User: The target is a bacterial four helix bundle protein.

Target sequence: MKDFRKLNVWQKAHELALEVYGATASFPRDEIYGLTSQIRRACVSIPANIAEGCGGQGDAEFGRFLQIAMGSASELEYHLILARELGFLKEEDSASLNKQVTEVKRMITVLIQRVKRLAVGSQPSTLRSQRSAVAESR

Starting nanobody binder, numbered sequentially: EVQLVESGGGVVQPGGSLRLSCVASRITFRIYTMAWYRQTPGNQRDWLATIASAGATSYADSVKGRFTVSRDNAKNTVYLQMNSLRPEDTALYYCRDSPNDYWGQGTLVTVSS

Predicted complex (target, then binder):
Amino acid sequence: MKDFRKLNVWQKAHELALEVYGATASFPRDEIYGLTSQIRRACVSIPANIAEGCGGQGDAEFGRFLQIAMGSASELEYHLILARELGFLKEEDSASLNKQVTEVKRMITVLIQRVKRLAVGSQPSTLRSQRSAVAESR
Amino acid sequence: EVQLVESGGGVVQPGGSLRLSCVASRITFRIYTMAWYRQTPGNQRDWLATIASAGATSYADSVKGRFTVSRDNAKNTVYLQMNSLRPEDTALYYCRDSPNDYWGQGTLVTVSS
């Protein structure tokens, strides 16, 4: 079991969620159950899924929750584009939030790749492939 | 470009207090999430506290109740009030501009009798 609070990606995702809650506080009241709700749900889902993966059993489960977190980050990215184009976010705030989402996505990608490498490294797939080729041709 | 300058470090006795400051300078630049870290020799930087643009805070368990982070957005400054200091709080203290991953040079805090 991993302590999610020690993961840099979780910390960055948590910070992003705090900034999104602050930035969306001034959105039109008509959006309380619209874009405001959707954007906040997406941003909270990122650190929540990272944390859930840390509470699970093994690297495969961690990798699965990281993929869910990546989906939420992409959804948030779209919501930020929409919020900017609707005029709900100032350009400066939109740029900062987009940079933060991009960094979180990069960090999640690195972790997913590590989890996949660990799973592949535990199997002798190269030896199996070479053995099959030798048996077939020779 | 953001330059972060920490100050307020020094030597204090156990149980004492210090207030650290971190000033973001050089431009009319709005700061967003800011965080405090500390580092002892041979170890990675440990996260201590975070403060968002709108003032929401979070703390590491090791400092919760003893350290308080605050900000003055008009001055582009964040503070770390450190109370009930212990010898294990001896470290180089850094502030960080989290969205941009800028770090200050650090300010040294030494807690010794």

Expert: All structures and changes in binding discussed here are computed predictions, not measurements.

User: The first candidate mutates binder threonine 33 to tyrosine and asparagine 100 to tyrosine. Thr33 rests against target Glu15 and hydrogen bonds to Glu19; Asn100 hydrogen bonds to target Lys99. Should it bind worse than the start?

Expert: Yes, it is predicted to bind far worse, with no reliable pose. A large ring may not fit where Thr33 meets the helix, though either mutation could be responsible. The start remains the working design.

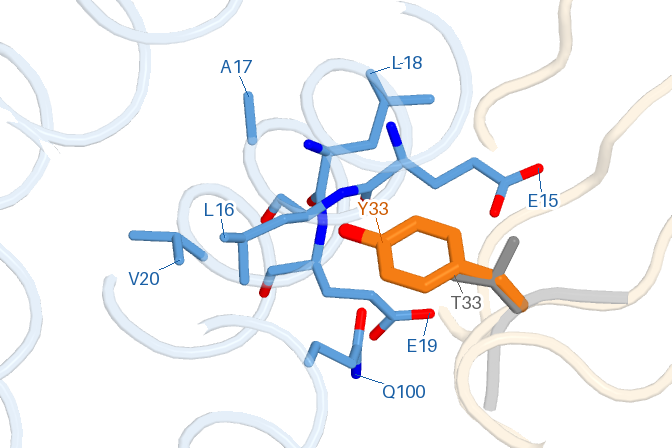
Threonine 33 to tyrosine near target Glu15 and Glu19, overlaid on the earlier pose, with the old side chain gray, the new orange and target residues blue. Only one of the repeated predictions is pictured each time, with dashes for its possible hydrogen bonds; the description keeps to bonds found in a majority of the models.

User: How does tyrosine 32 to tryptophan with arginine 96 to proline fare? Tyr32 lies against target Glu19 and Ser96 and hydrogen bonds to Glu92 and Asp93. Arg96 sits near the like-charged target Lys12.

Expert: It fares far worse in the prediction and finds no dependable placement. Tryptophan lacks tyrosine's hydroxyl, and proline may distort the base of CDR3.

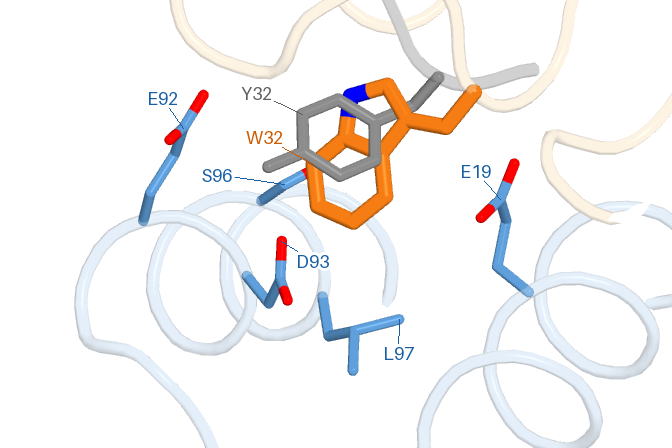
Tyrosine 32 to tryptophan on the earlier pose, with target Glu19, Glu92, Asp93 and Ser96.

User: Phe29 in CDR1 has no lasting target contact, while Asn100 in CDR3 bonds to target Lys99. What happens with phenylalanine 29 to lysine and asparagine 100 to aspartate?

Expert: Predicted binding increases, and this becomes the working design. Asp100 forms a salt bridge with target Lys99, while Lys29 only grazes target Glu92. Binder Arg96 also gains a bridge to target Glu15, although binder Thr50 and Ser98 lose hydrogen bonds. The charge pair at Lys99 is a plausible cause, but its effect is not isolated.

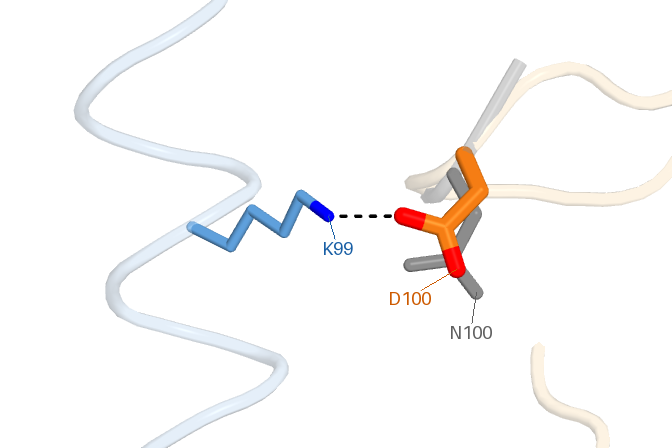
Asparagine 100 to aspartate, with target Lys99.

User: Thr33 still bonds to target Glu19, and Pro99 leans on target Lys99. True or false: with threonine 33 to phenylalanine and proline 99 to arginine, the binder no longer matches the working design.

Expert: True, it is expected to bind far less well, and its position is uncertain. A ring at 33 again suggests crowding, while arginine may be repelled by target Lys99.

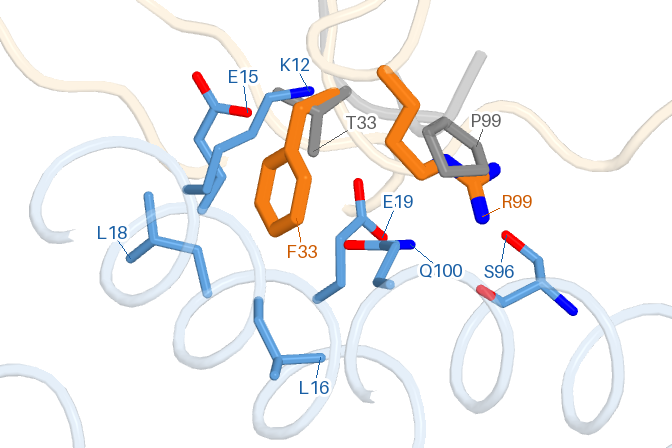
Threonine 33 to phenylalanine and proline 99 to arginine on the earlier pose, with target Glu15, Glu19 and Ser96.

User: Tyr32 contacts target Glu19 and Ser96 and bonds to Asp93; Thr33 contacts target Glu15 and Glu19. True or false: tyrosine 32 to methionine with threonine 33 to serine weakens binding.

Expert: False, it is predicted to strengthen it, and both mutations carry forward. Met32 keeps target Glu19 and Ser96 but loses Asp93. Ser33 preserves all of threonine's contacts, and binder Ser98 gains hydrogen bonds to target Glu15 and Gln100. A smaller hydroxyl side chain may let the loop settle more comfortably.

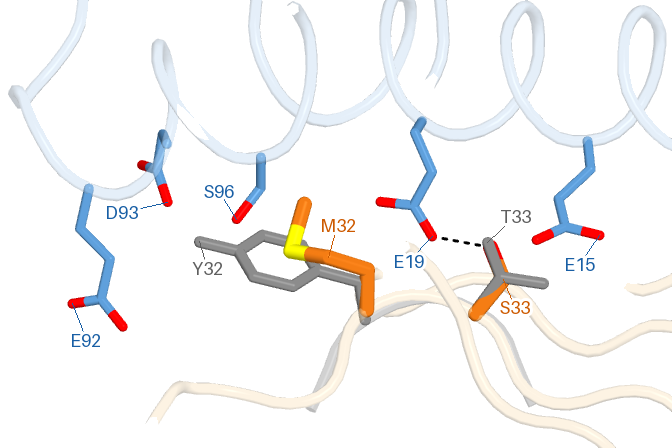
Tyrosine 32 to methionine and threonine 33 to serine, with target Glu15, Glu19, Asp93 and Ser96.

User: Next come arginine 30 to lysine, serine 58 to proline and proline 99 to glutamate. Arg30 holds target Glu92 and Asp93, Ser58 bonds to target His14, and Pro99 touches target Ser96 and Lys99. Should binding be worse?

Expert: Yes, far worse by prediction, with no trustworthy pose. Lysine may not reproduce arginine's salt bridge to Asp93, and proline could disrupt the strand at 58, but the mutations cannot be separated.

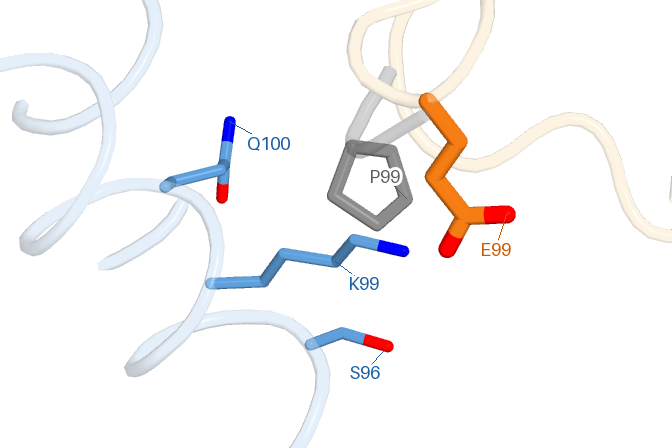
Proline 99 to glutamate on the earlier pose, with target Ser96, Lys99 and Gln100.

User: Thr50 rests on target Glu15, and Ser98 bonds to target Glu15 and Gln100. How does threonine 50 to glycine with serine 98 to aspartate compare?

Expert: It fares far worse computationally and has no settled placement. Glycine removes a side chain that supports Glu15, and aspartate would bring a negative charge beside that same acid.

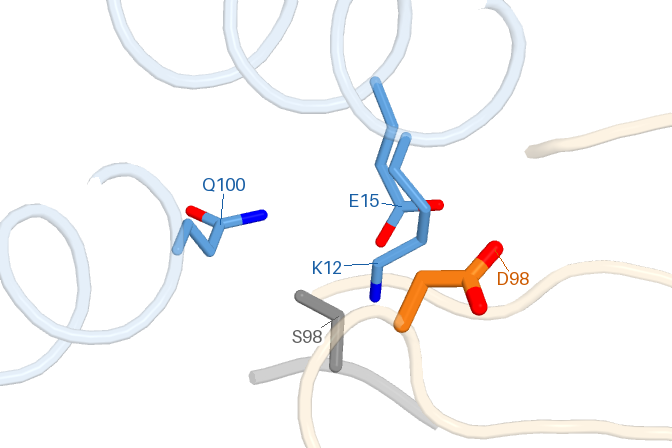
Serine 98 to aspartate on the earlier pose, with target Lys12, Glu15 and Gln100.

User: Arg96 bridges to target Glu15 and Asp100 to target Lys99. What do arginine 96 to tryptophan and aspartate 100 to valine do?

Expert: Predicted binding drops sharply, leaving no convincing pose. Neither hydrophobic replacement can form a salt bridge, which probably matters on such a charged surface.

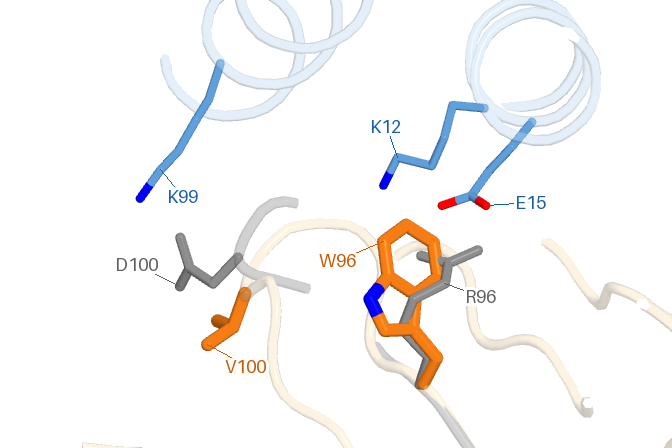
Arginine 96 to tryptophan and aspartate 100 to valine on the earlier pose, with target Lys12, Glu15 and Lys99.

User: In CDR2, Ser53 bonds to target Glu19 and Ser58 to target His14. True or false: serine 53 to aspartate with serine 58 to threonine falls short of the working design.

Expert: True, modelled binding is far weaker and the pose is unresolved. Aspartate facing Glu19 likely replaces a hydrogen bond with repulsion; threonine's share is unknown.

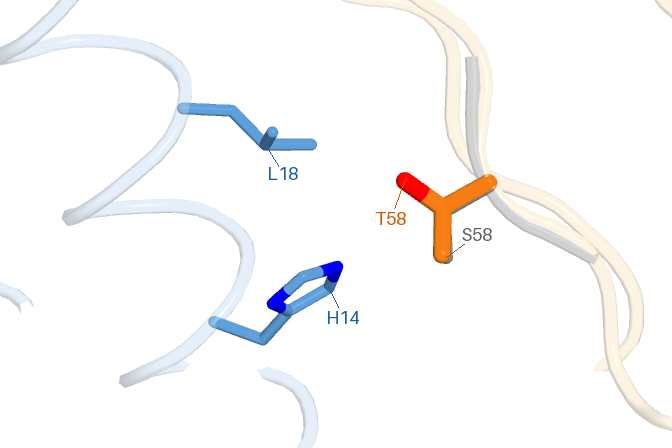
Serine 58 to threonine on the earlier pose, with target His14 and Leu18.

User: Ser53 bonds to target Glu19, and Ser98 to target Glu15 and Gln100. True or false: serine 53 to threonine with serine 98 to asparagine makes a weaker binder.

Expert: True, it is predicted to be much weaker. Thr53 keeps its bonds, and Asn98 bonds to Glu15 but merely touches Gln100. Binder Ser33 trades its side-chain bond to target Glu19 for one to Glu15. These modest shifts do not readily explain so large a loss.

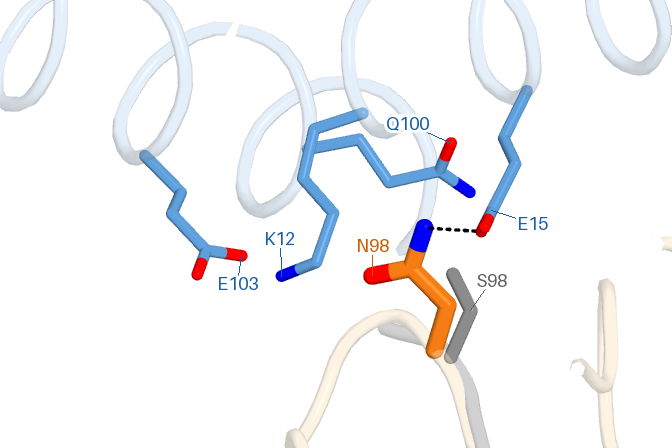
Serine 98 to asparagine, with target Lys12, Glu15, Gln100 and Glu103.

User: Pro99 touches target Ser96 and Lys99; Asp101 bridges to target Lys12 but sits near Glu103. Should proline 99 to aspartate with aspartate 101 to glutamate bind worse?

Expert: Yes, the prediction is far worse, without a reliable placement. Position 99 may prefer nonpolar contact, and a longer acid at 101 could run closer to Glu103.

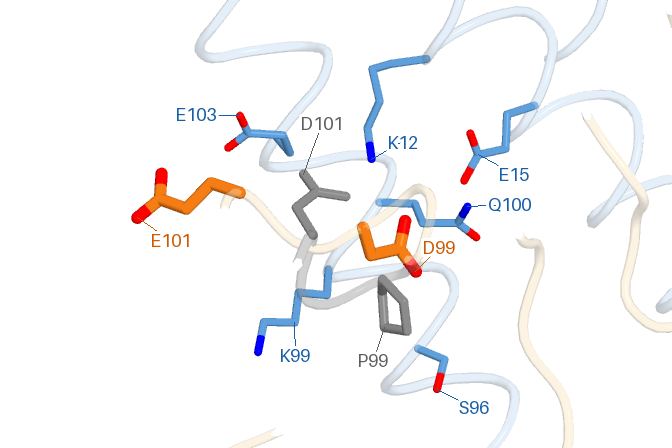
Proline 99 to aspartate and aspartate 101 to glutamate on the earlier pose, with target Lys12, Lys99 and Glu103.

User: How about arginine 30 to serine with serine 98 to tyrosine? Arg30 engages target Glu92 and Asp93, and Ser98 target Glu15 and Gln100.

Expert: It is expected to fare far worse, and no dependable pose emerges. Serine cannot replace the salt bridge to Asp93, and tyrosine may be too bulky between the helices.

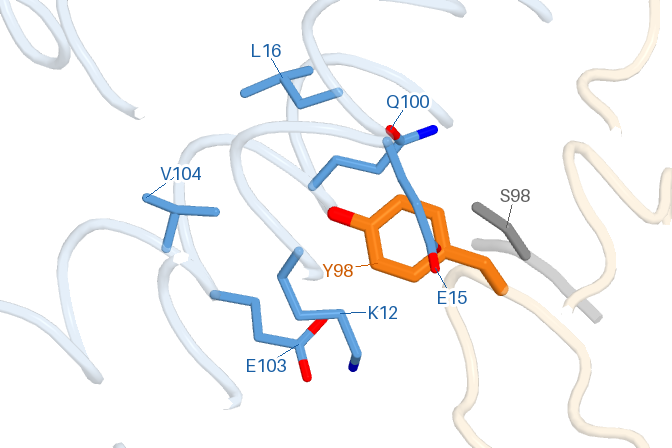
Serine 98 to tyrosine, with target Lys12, Glu15, Gln100 and Glu103.

User: Ser53 bonds to target Glu19, and Asp101 lies between target Lys12 and Glu103. What follows from serine 53 to lysine and aspartate 101 to serine?

Expert: Computed binding decreases greatly. Lys53 bridges to target Asp93 but loses the side-chain bond to Glu19, and binder Arg30 loses its backbone bond to target Glu92. Ser101 hydrogen bonds to both Lys12 and Glu103. The new contacts look favorable, so the disturbance around Glu19 and Glu92 is only a tentative explanation.

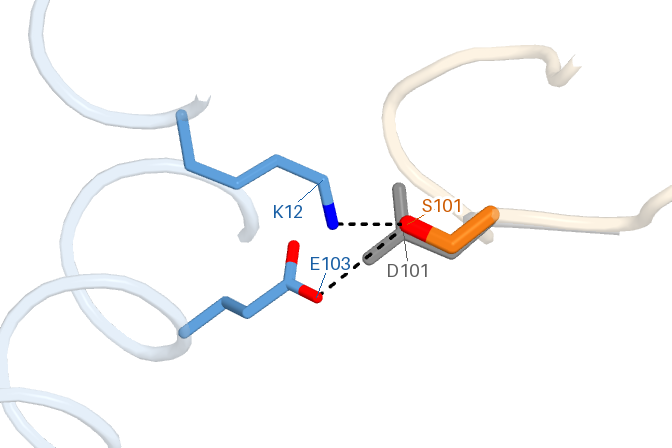
Aspartate 101 to serine, with target Lys12 and Glu103.

User: Met32 rests on target Glu19 and Ser96, and Pro99 on target Ser96 and Lys99. True or false: methionine 32 to tyrosine with proline 99 to valine no longer binds as well.

Expert: False, it is predicted to bind better and becomes the working design. Tyr32 recovers its hydrogen bond to target Asp93, and Val99 sits against target Lys99. Binder Ser98 swaps its bonds to target Glu15 and Gln100 for a backbone bond to Lys12. The restored hydroxyl may help, as may valine's compact nonpolar shape.

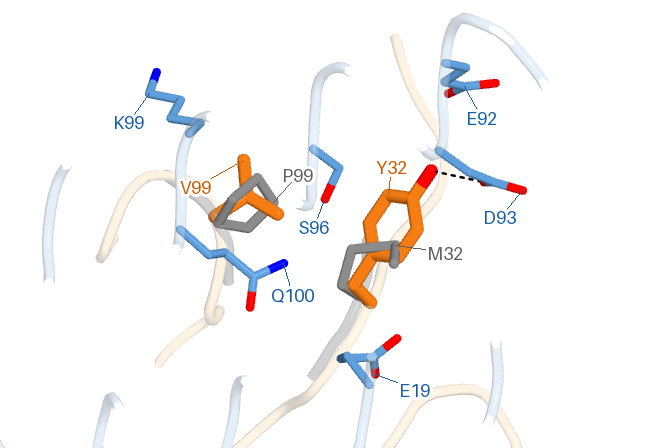
Methionine 32 to tyrosine and proline 99 to valine, with target Glu19, Asp93, Ser96 and Lys99.

User: Ser58 bonds to target His14, and Val99 touches target Lys99. True or false: serine 58 to asparagine with valine 99 to glutamate weakens binding.

Expert: True, predicted binding is far weaker, with an uncertain pose. An acid at 99 again accompanies a loss despite the nearby lysine, hinting that nonpolar contact matters more, though Asn58 could also be responsible.

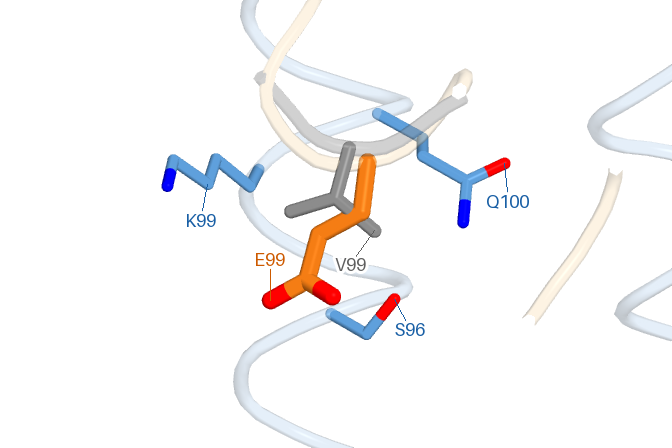
Valine 99 to glutamate, with target Ser96, Lys99 and Gln100.

User: Arg30, Asp100 and Asp101 bridge to target Asp93, Lys99 and Lys12, respectively. Should arginine 30 to lysine, aspartate 100 to glutamate and aspartate 101 to tryptophan together bind worse?

Expert: Yes, far worse in the model, with no credible placement. The first two keep their charges but change geometry, while tryptophan removes a salt bridge and may crowd a polar site.

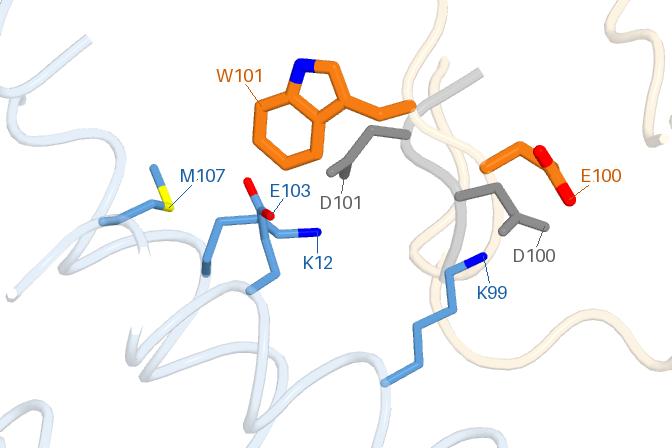
Aspartate 101 to tryptophan and aspartate 100 to glutamate on the earlier pose, with target Lys12, Lys99 and Glu103.

User: Tyr32 bonds to target Asp93 and Ser53 to target Glu19. How does tyrosine 32 to leucine with serine 53 to methionine fare?

Expert: Far worse, by prediction, and the pose is unreliable. Both hydroxyls disappear. Since methionine at 32 was tolerated without one, the likelier causes are the change at 53 or leucine's branched shape.

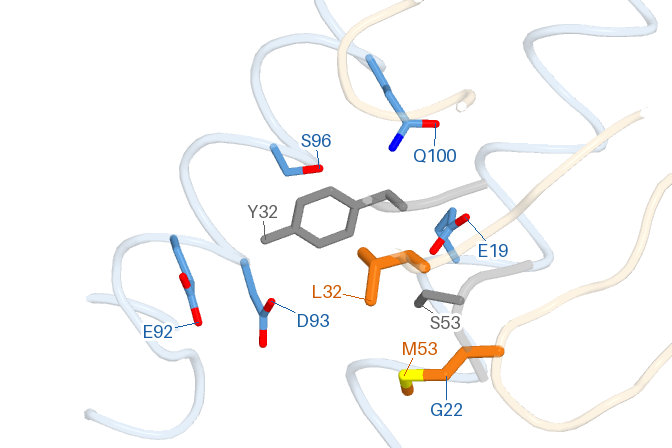
Tyrosine 32 to leucine and serine 53 to methionine on the earlier pose, with target Glu19, Asp93 and Ser96.

User: Ala56 only brushes target Leu18, Ser58 bonds to target His14, and Asp101 bridges to target Lys12 beside Glu103. What happens with alanine 56 to phenylalanine, serine 58 to alanine and aspartate 101 to asparagine?

Expert: Predicted binding increases, and all three are kept. Phe56 lies against target Leu18 and Tyr21, while Ala58 gives up its hydrogen bond and lightly touches His14 and Leu18. Asn101 bonds to both Lys12 and Glu103, and binder Asp61 gains contact with target Arg5. Covering a hydrophobic patch and relieving repulsion from Glu103 could both contribute.

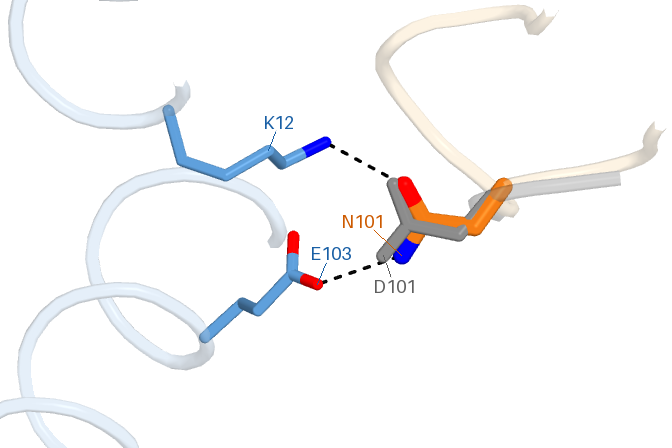
Aspartate 101 to asparagine, with target Lys12 and Glu103.

User: Which design is best overall?

Expert: The last candidate, which has a confidently modelled interface and is predicted to bind far better than the start. It carries Lys29, Ser33, Phe56, Ala58, Val99, Asp100 and Asn101.

Final sequence: EVQLVESGGGVVQPGGSLRLSCVASRITKRIYSMAWYRQTPGNQRDWLATIASAGFTAYADSVKGRFTVSRDNAKNTVYLQMNSLRPEDTALYYCRDSVDNYWGQGTLVTVSS

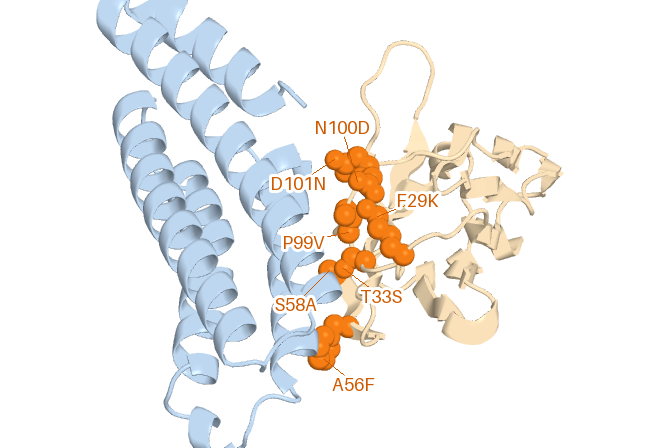
The whole final complex, with the target pale blue, the binder pale orange and side chains that differ from the start as orange spheres.

User: What does this target want from a binder?

Expert: The predictions favor small hydroxyl side chains against its acidic helix face: binder Ser33 and Ser53 at target Glu19, and Thr50 and Ser98 at target Glu15. Around these, they favor salt bridges from binder Arg30 to target Asp93, Arg96 to target Glu15 and Asp100 to target Lys99, with binder Tyr32 also bonding to Asp93.

An aromatic ring at binder 56 suits target Leu18 and Tyr21, alongside a small residue at 58. Binder 99 seems to need a compact nonpolar side chain, and neutral asparagine at 101 can serve both target Lys12 and Glu103. In the framework, binder Tyr37 and Trp47 meet target Gln11.

The predictions disfavor rings at binder 33 and 98, acids or longer side chains at 53 and 98, charges at 99, and replacing Arg30, Arg96 or Asp100. Every candidate combines mutations, so these preferences for individual positions remain inferences.